A tyrosine in a loop of the target, flanked by a lysine and a serine, was the most distinctive residue of the site. The target was a putative head-tail joining protein from Acidovorax radicis, and the binder a 64-residue helical miniprotein.

Target sequence: MQAGRISLKCLLQQPSGAVDELQQPIPDDWVTIAEPWCDPVSQSGIEAIRAGADTSVVRVSMGMRARAGVTAAMRLVGKYSGTVYQIEAVLPDNRDRSRMFLVCKVVS

Starting binder: MEITEEMLEKFYILLKEIMKENEAKYPKLIYIDMALSNALPNVDEKDTKEITRIFMEYVKRKAQ

A model of the two together, with the target as the first chain:
């Protein structure tokens, strides 16, 4: 809706739920449940300064259209780059209930 | 899918415009994802890794 705002396609993924012959979850086995358009909204520069110079950790907030069932057990993956965004928090947009934000840690 | 030099040039122009509009404040891979997502929104997941590799090599060449 806003002019000049650019989004990227991400893969919204959850653990597959698959188990091995010992009924243990298969680690690092993801299934894509959606390909939302995400728009990055960075943390404020003031918050970065107050948190200290933790420059080894990059965090990006991703705005997307609201959907039920998104949890911190899920992740976003940049569709082209494969960059993994580990979801740390799922937040509603209280100013626009059709939107939500995912606070993500960029996994290097 | 076949990626031509002409396509790469168009992707590169879009990348530069996106970075200019956002004042290059995000990590570079986010801008790569933005450019390719908008230029090629429907590419099958199995092909996206190779397309990205080719484009990133092109970007590296243009930055010389």
């Amino acid at each position: 809706m806003q002019a000049g705002r650019i989004s990227l396609k991400c893969l919204l993924q959850q653990p597959s739920g698959a188990v091995d012959e010992l009924q243990q979850p298969i680690p690092d086995d993801w299934v894509t449940i959606a390909e939302p358009w995400c728009d990055p909204v960075s943390q404020s520069g003031i918050e970065a300064i107050r948190a200290g110079a933790d420059t080894s950790v990059v965090r990006v907030s991703m705005g997307m259209r609201a959907r039920a069932g998104v949890t911190a057990a899920m992740r976003l993956v940049g569709k082209y780059s494969g960059t993994v965004y580990q979801i740390e928090a799922v937040l509603p947009d209280n100013r626009d209930r059709s939107r939500m934000f995912l606070v993500c840690k960029v996994v290097s | 899918m076949e990626i031509t030099e002409e396509m790469l040039e168009k992707f590169y122009i879009l990348l530069k415009e996106i970075m200019k509009e956002n004042e290059a404040k995000y990590p570079k891979l986010i801008y790569i994802d933005m450019a390719l997502s908008n230029a090629l929104p429907n590419v099958d997941e199995k092909d996206t890794k190779e397309i990205t590799r080719i484009f990133m090599e092109y970007v590296k060449r243009k930055a010389q």

All structures and binding effects here were computed, not measured, and may be mistaken.

In the starting model, the binder's second and third helices gathered around that tyrosine, Y80. The second helix also lay across target L8, K9 and W37, while the first reached target I6. Each round altered the running best and was compared with it.

Round 1 made the replacement P41→F in the loop after the second helix, where the proline rested against target W37. The change lowered predicted affinity. The phenylalanine still touched W37, but binder D33 lost a hydrogen bond to the target's Y80 backbone and binder L29 left target S81. The larger residue may have disturbed the seating of the helix.

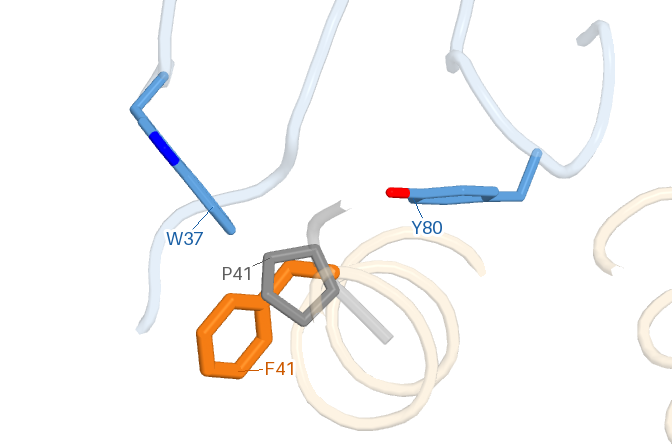
P41→F beside target W37 and Y80, with the old side chain in gray, the new one in orange and target residues in blue. Dashes in these pictures mark polar contacts in a single prediction; the text counts only contacts that most of the models share.

Round 2 tried E45→I in the third helix. The glutamate touched target L11 and lay near the like charge of target E35. In the model, the replacement likely left complex formation unaffected, and it was not kept. The isoleucine met target Y80 instead, so relief from repulsion may have been offset by the lost contact with L11.

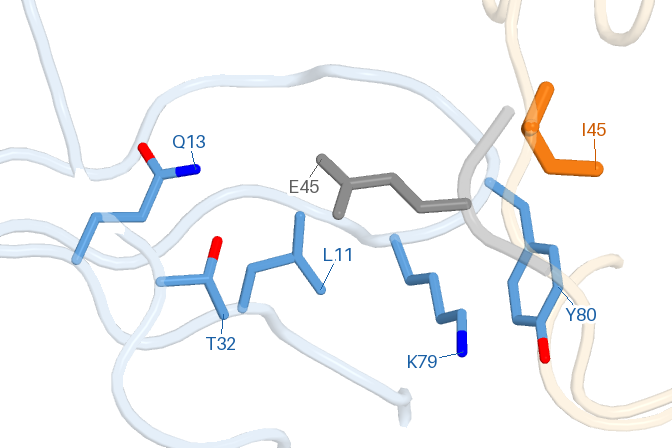
E45→I with target L11, T32, K79 and Y80.

Round 3 combined N38→K/T48→H. The asparagine hydrogen-bonded to the backbone of target S7; the threonine bonded to that of target K79 and touched K79 and Y80. If tested, the pair was expected to come out behind the running best. The lysine found no stable partner, and the histidine retained only Y80. Losing the backbone bonds plausibly explained the decline, though the share of each was unknown.

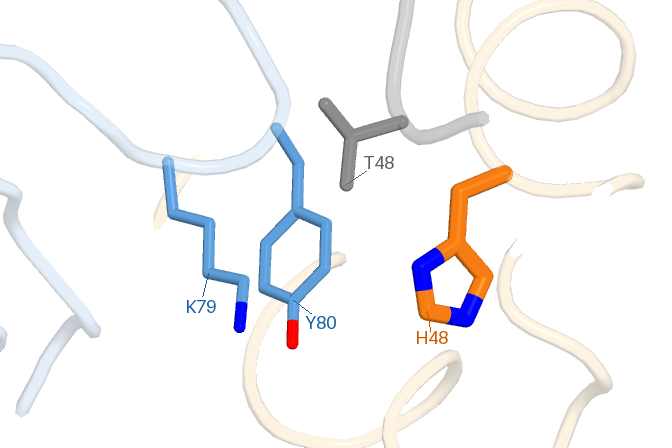
T48→H beside target K79 and Y80.

Round 4 introduced Y26→F/P27→R in the loop before the second helix. The tyrosine lay against target P40 and S42 and bonded to the P40 backbone, while the proline grazed target V58. Together they raised predicted affinity, and both were carried forward. The phenylalanine gave up the hydrogen bond but added target Q43, and the arginine brushed target Q43, V58 and V106. The ring's packing apparently mattered more than its hydroxyl, although neither replacement was tried alone.

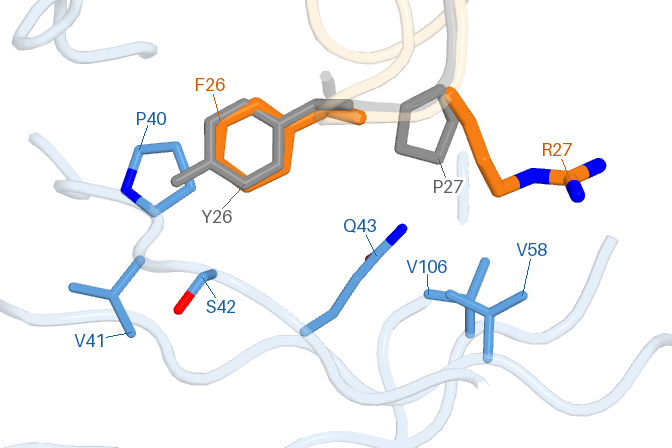
Y26→F/P27→R with target P40, S42, Q43, V58 and V106.

Round 5 paired R27→K, at that lightly engaged arginine, with L36→Q, at a second-helix leucine lying against target Y80. The prediction was that this strongly disfavored complex formation. The variant could not be placed reliably on the target. A polar amide may have been a poor substitute for leucine beside the aromatic ring, but the lysine could also have contributed.

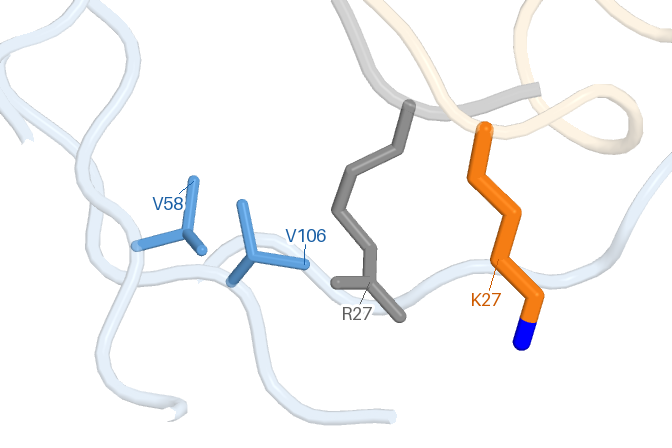
R27→K near target V58 and V106, with the variant laid onto the earlier pose.

Round 6 made F26→T/N38→Q/T52→W. The phenylalanine covered target P40, S42 and Q43, while the asparagine and the third-helix threonine bonded to the backbones of target S7 and Y80, respectively. In a test, the variant was expected to fall far behind the running best. No trustworthy binding arrangement emerged. Removing a ring, lengthening an amide and adding bulk beside Y80 were all possible causes.

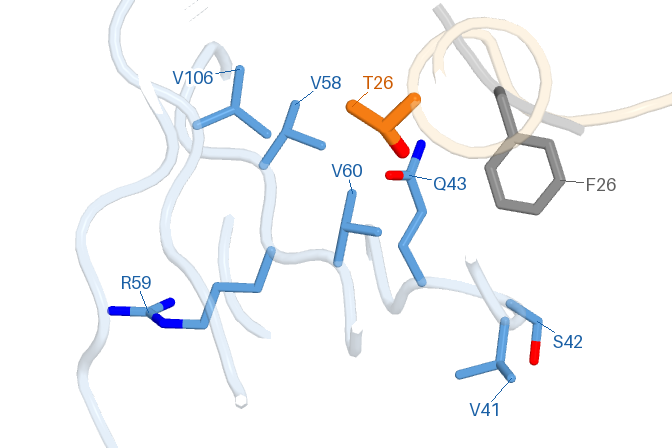
F26→T near target S42, Q43, V58 and V60, with the variant laid onto the earlier pose.

Round 7 tried I30→M in the second helix, where the isoleucine only skimmed target L8, P40 and Y85. This raised predicted affinity and joined the running best. The methionine settled against all three, and the backbone of binder P41 gained a hydrogen bond to target K9. A longer, unbranched side chain probably reached into a hydrophobic patch that isoleucine had left underfilled.

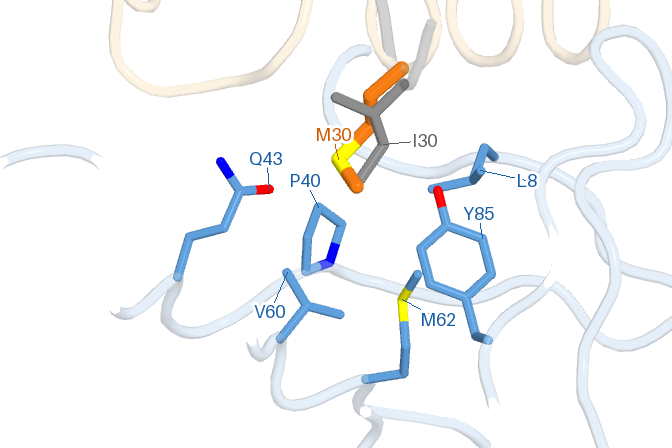
I30→M among target L8, P40, V60, M62 and Y85.

Round 8 combined I18→Y/L29→N/A63→Q. The first-helix isoleucine now touched target R5, the leucine touched target S81, and the alanine, near the binder's end, had no lasting contact. By prediction, the set likely favored complex formation, and all three were kept. The tyrosine spread over target A3, G4 and I6 and bonded to the R5 backbone. The asparagine retained S81 and bonded to target T83, while the glutamine stayed out of the interface. Binder E17 also reached target A3, and binder R27 settled against target V106. These gains seemingly outweighed a few losses at target K9 and Y80, but no single replacement could be credited.

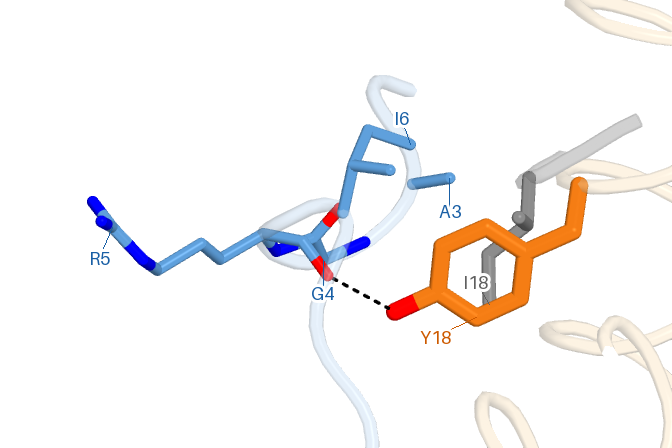
I18→Y along target A3, G4, R5 and I6.

Round 9 tried Y18→N/N38→D/P41→R. The tyrosine held the target's N-terminal segment, the asparagine engaged target S7 and W37, and the proline now grazed target Y80. If tested, this design was predicted to trail the running best by a wide margin. The binder shifted, and positions 18 and 38 lost steady contact. The arginine met target W37 and binder E45 formed a salt bridge with target K79, apparently too little to compensate.

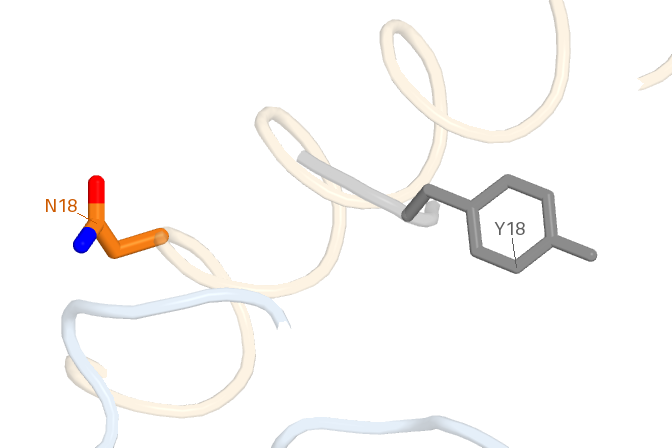
Y18→N, with the old binder laid onto the new pose and no target residue close enough to be drawn.

Round 10 made L36→M alone, at the leucine against target Y80. It sharply lowered predicted affinity. The methionine still touched Y80, so the local contacts did not explain the drop. Farther away, binder Y18 lost target A3 and I6, suggesting that leucine's branched shape helped to position the whole binder.

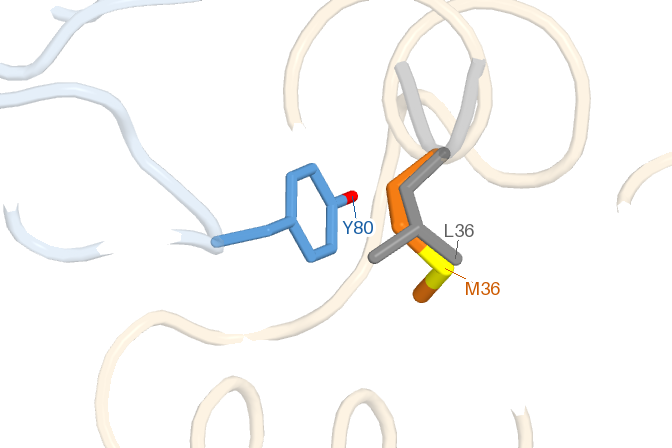
L36→M beside target Y80.

Round 11 tried S37→L. This second-helix serine nestled among target L8, K9 and W37 and hydrogen-bonded to the K9 backbone. According to the calculation, the replacement strongly disfavored complex formation. The model offered no dependable placement for the binder. Leucine could not supply the hydrogen bond and was probably too large for the space.

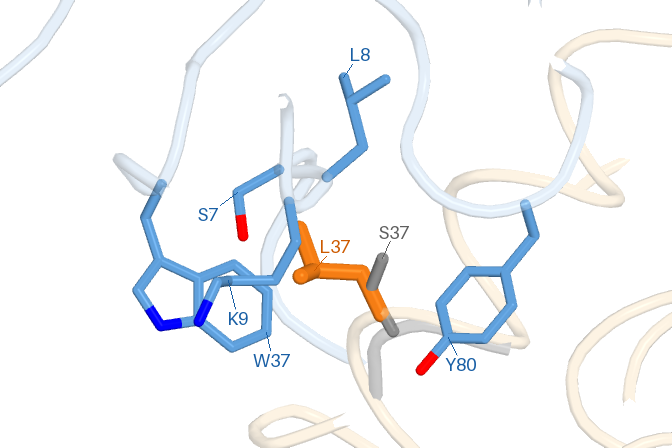
S37→L among target L8, K9, W37 and Y80, with the variant laid onto the earlier pose.

Round 12 combined three loop replacements, F26→D/P41→H/V43→N. The phenylalanine by now lay on target I6 and P40. The proline and valine were beside target Y80, and the valine's backbone bonded to target K79. On testing, the variant was expected to finish far behind the running best. The aspartate and asparagine made no persistent contacts, and the histidine touched target W37. Polar groups probably could not replace the lost nonpolar packing.

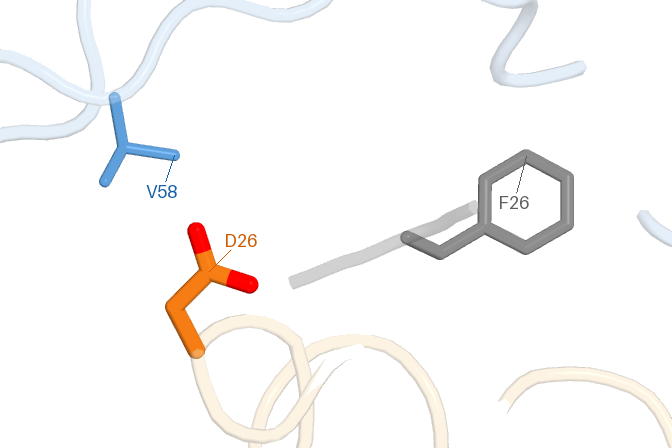
F26→D near target V58, with the old binder laid onto the new pose.

Round 13 made N42→D at a loop asparagine that hydrogen-bonded to target K79. It left predicted affinity about the same and was not adopted. The aspartate formed salt bridges with target K9 and K79 but also approached target E35. Repulsion, together with the cost of stripping water from charged groups, may have cancelled the attraction.

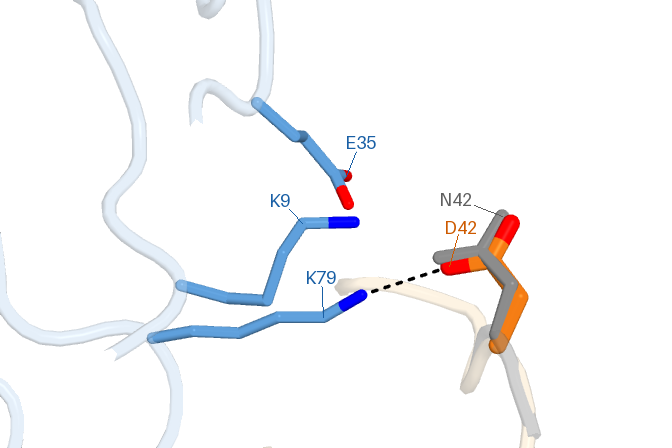
N42→D with target K9, E35 and K79.

Round 14 tried Y18→M/K25→F/N38→A. The tyrosine and asparagine bonded to the backbones of target R5 and S7, while the loop lysine had no regular partner. The combination was predicted to disfavor complex formation heavily. The phenylalanine found target S42, but the methionine only brushed target G4 and R5, and the alanine scarcely reached target W37. As in round 9, a loosened hold on the target's N-terminal segment was a likely cause.

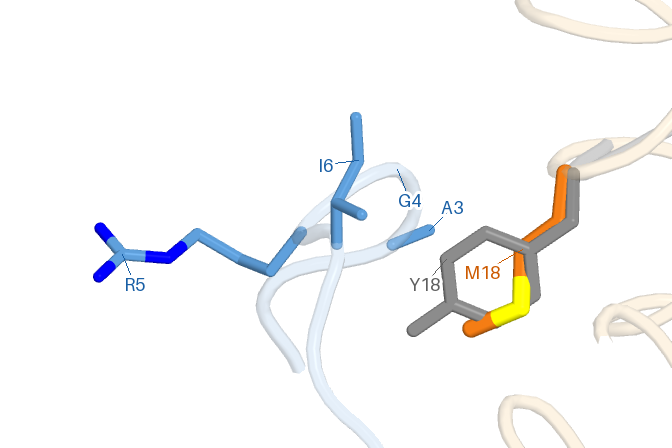
Y18→M beside target A3, G4, R5 and I6.

Round 15 paired D33→Q/S37→F. The second-helix aspartate hydrogen-bonded to the backbones of target Y80 and S81 and to the S81 side chain; the serine bonded to the target's K9 backbone. If tested, the pair was expected to land far below the running best. The binder's position on the target became uncertain. Both replacements put larger groups at closely fitted polar contacts, and either might have sufficed to disrupt them.

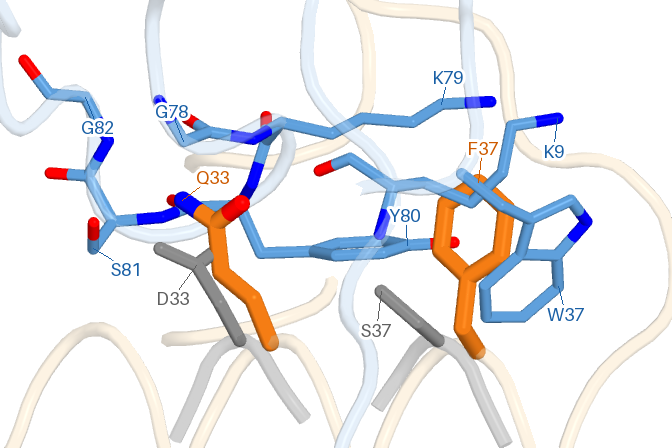
D33→Q/S37→F with target K9, W37, Y80 and S81, the variant laid onto the earlier pose.

Round 16 made F26→E/S37→D, replacing the ring against target I6 and P40 and the serine beside target L8, K9 and W37. This greatly lowered predicted affinity. The glutamate touched target V58 instead. The aspartate preserved the bond to the K9 backbone but traded L8 for target Y80. Keeping that bond was thus not enough in this pair, perhaps because of the added bulk and charge or the missing ring.

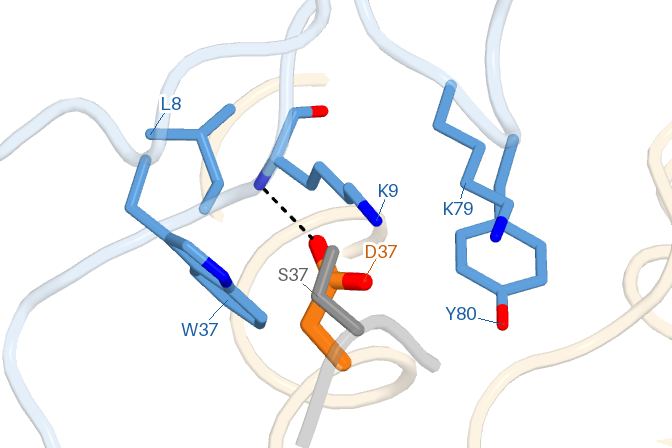
S37→D among target L8, K9, W37 and Y80.

Round 17 combined N29→Q/M30→V/E45→L. The asparagine bonded to target T83, the methionine filled the patch of target L8, P40 and Y85, and the glutamate touched target L11 and now bonded to target T32. The model indicated that the set strongly disfavored complex formation. The glutamine touched T83 without bonding, the valine reached only P40, and the leucine turned to target Y80. Since isoleucine at 45 had been tolerated earlier, suspicion fell more on the other two, with round 7 supporting a need for length at 30.

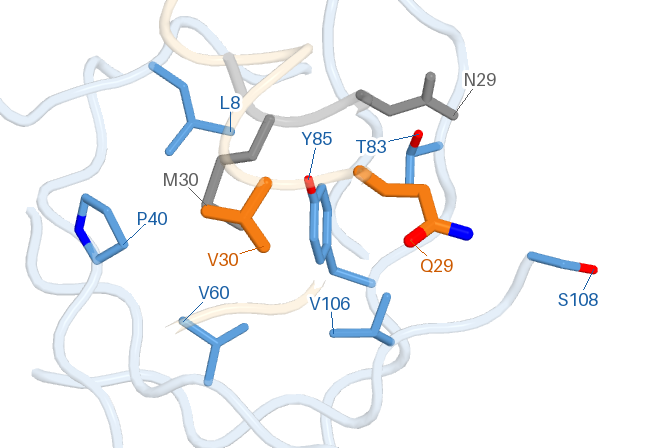
N29→Q/M30→V with target L8, P40, T83 and Y85.

Round 18 tried S37→Q/E45→R, at the serine bonded to the target's K9 backbone and the glutamate near target E35. In a test, this variant was predicted to come out far behind the running best. The arginine formed a salt bridge with E35, but the glutamine lost both the K9 bond and contact with target L8, and binder Y18 lost its bond to target R5. Crowding at 37 was a plausible cause, since every larger residue tried there belonged to a much poorer design.

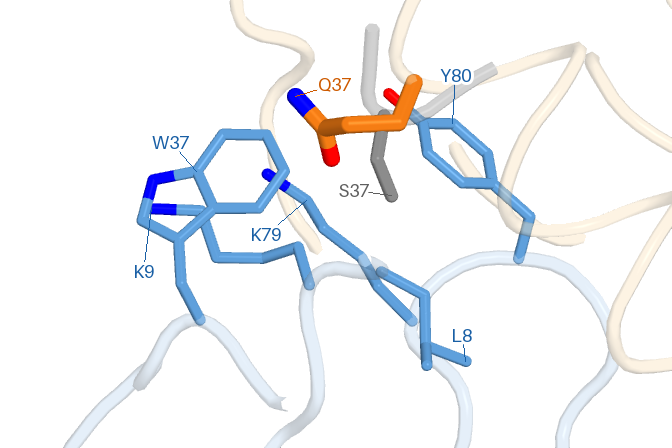
S37→Q among target L8, K9, W37 and Y80.

The best design overall was that of round 8, carrying I18→Y/Y26→F/P27→R/L29→N/I30→M/A63→Q. It was predicted to bind far better than the starting design, with a confidently modelled interface.

Final binder: MEITEEMLEKFYILLKEYMKENEAKFRKNMYIDMALSNALPNVDEKDTKEITRIFMEYVKRKQQ

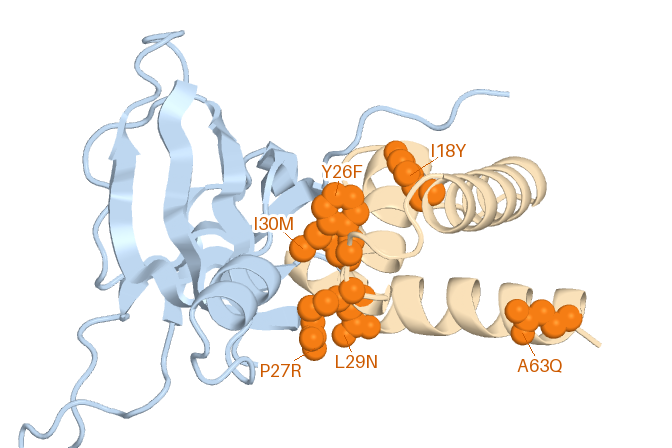
The final complex, with the target in pale blue, the binder in pale orange and side chains that differ from the start as orange spheres.

For this target, the predictions favored a binder whose second helix carried the interface. That meant a long hydrophobic methionine at 30, beside M34, for the target's L8, P40 and Y85 patch, leucine at 36 against target Y80, and a small serine at 37 bonded to the target's K9 backbone. Single replacements supported the choices at 30, 36 and 37.

On evidence from combined replacements, the predictions also favored aromatic rings at binder positions 18 and 26, for the target's N-terminal segment and P40. They favored short polar side chains for hydrogen bonding: N29 to target T83, D33, T48 and T52 to the target's K79–S81 loop, and N38 to target S7. The changes to avoid were enlarging residue 37, exchanging the leucine at 36, putting bulk in place of P41, and giving up the rings or the backbone hydrogen bonds. No design with an added salt bridge at the rim brought a predicted gain.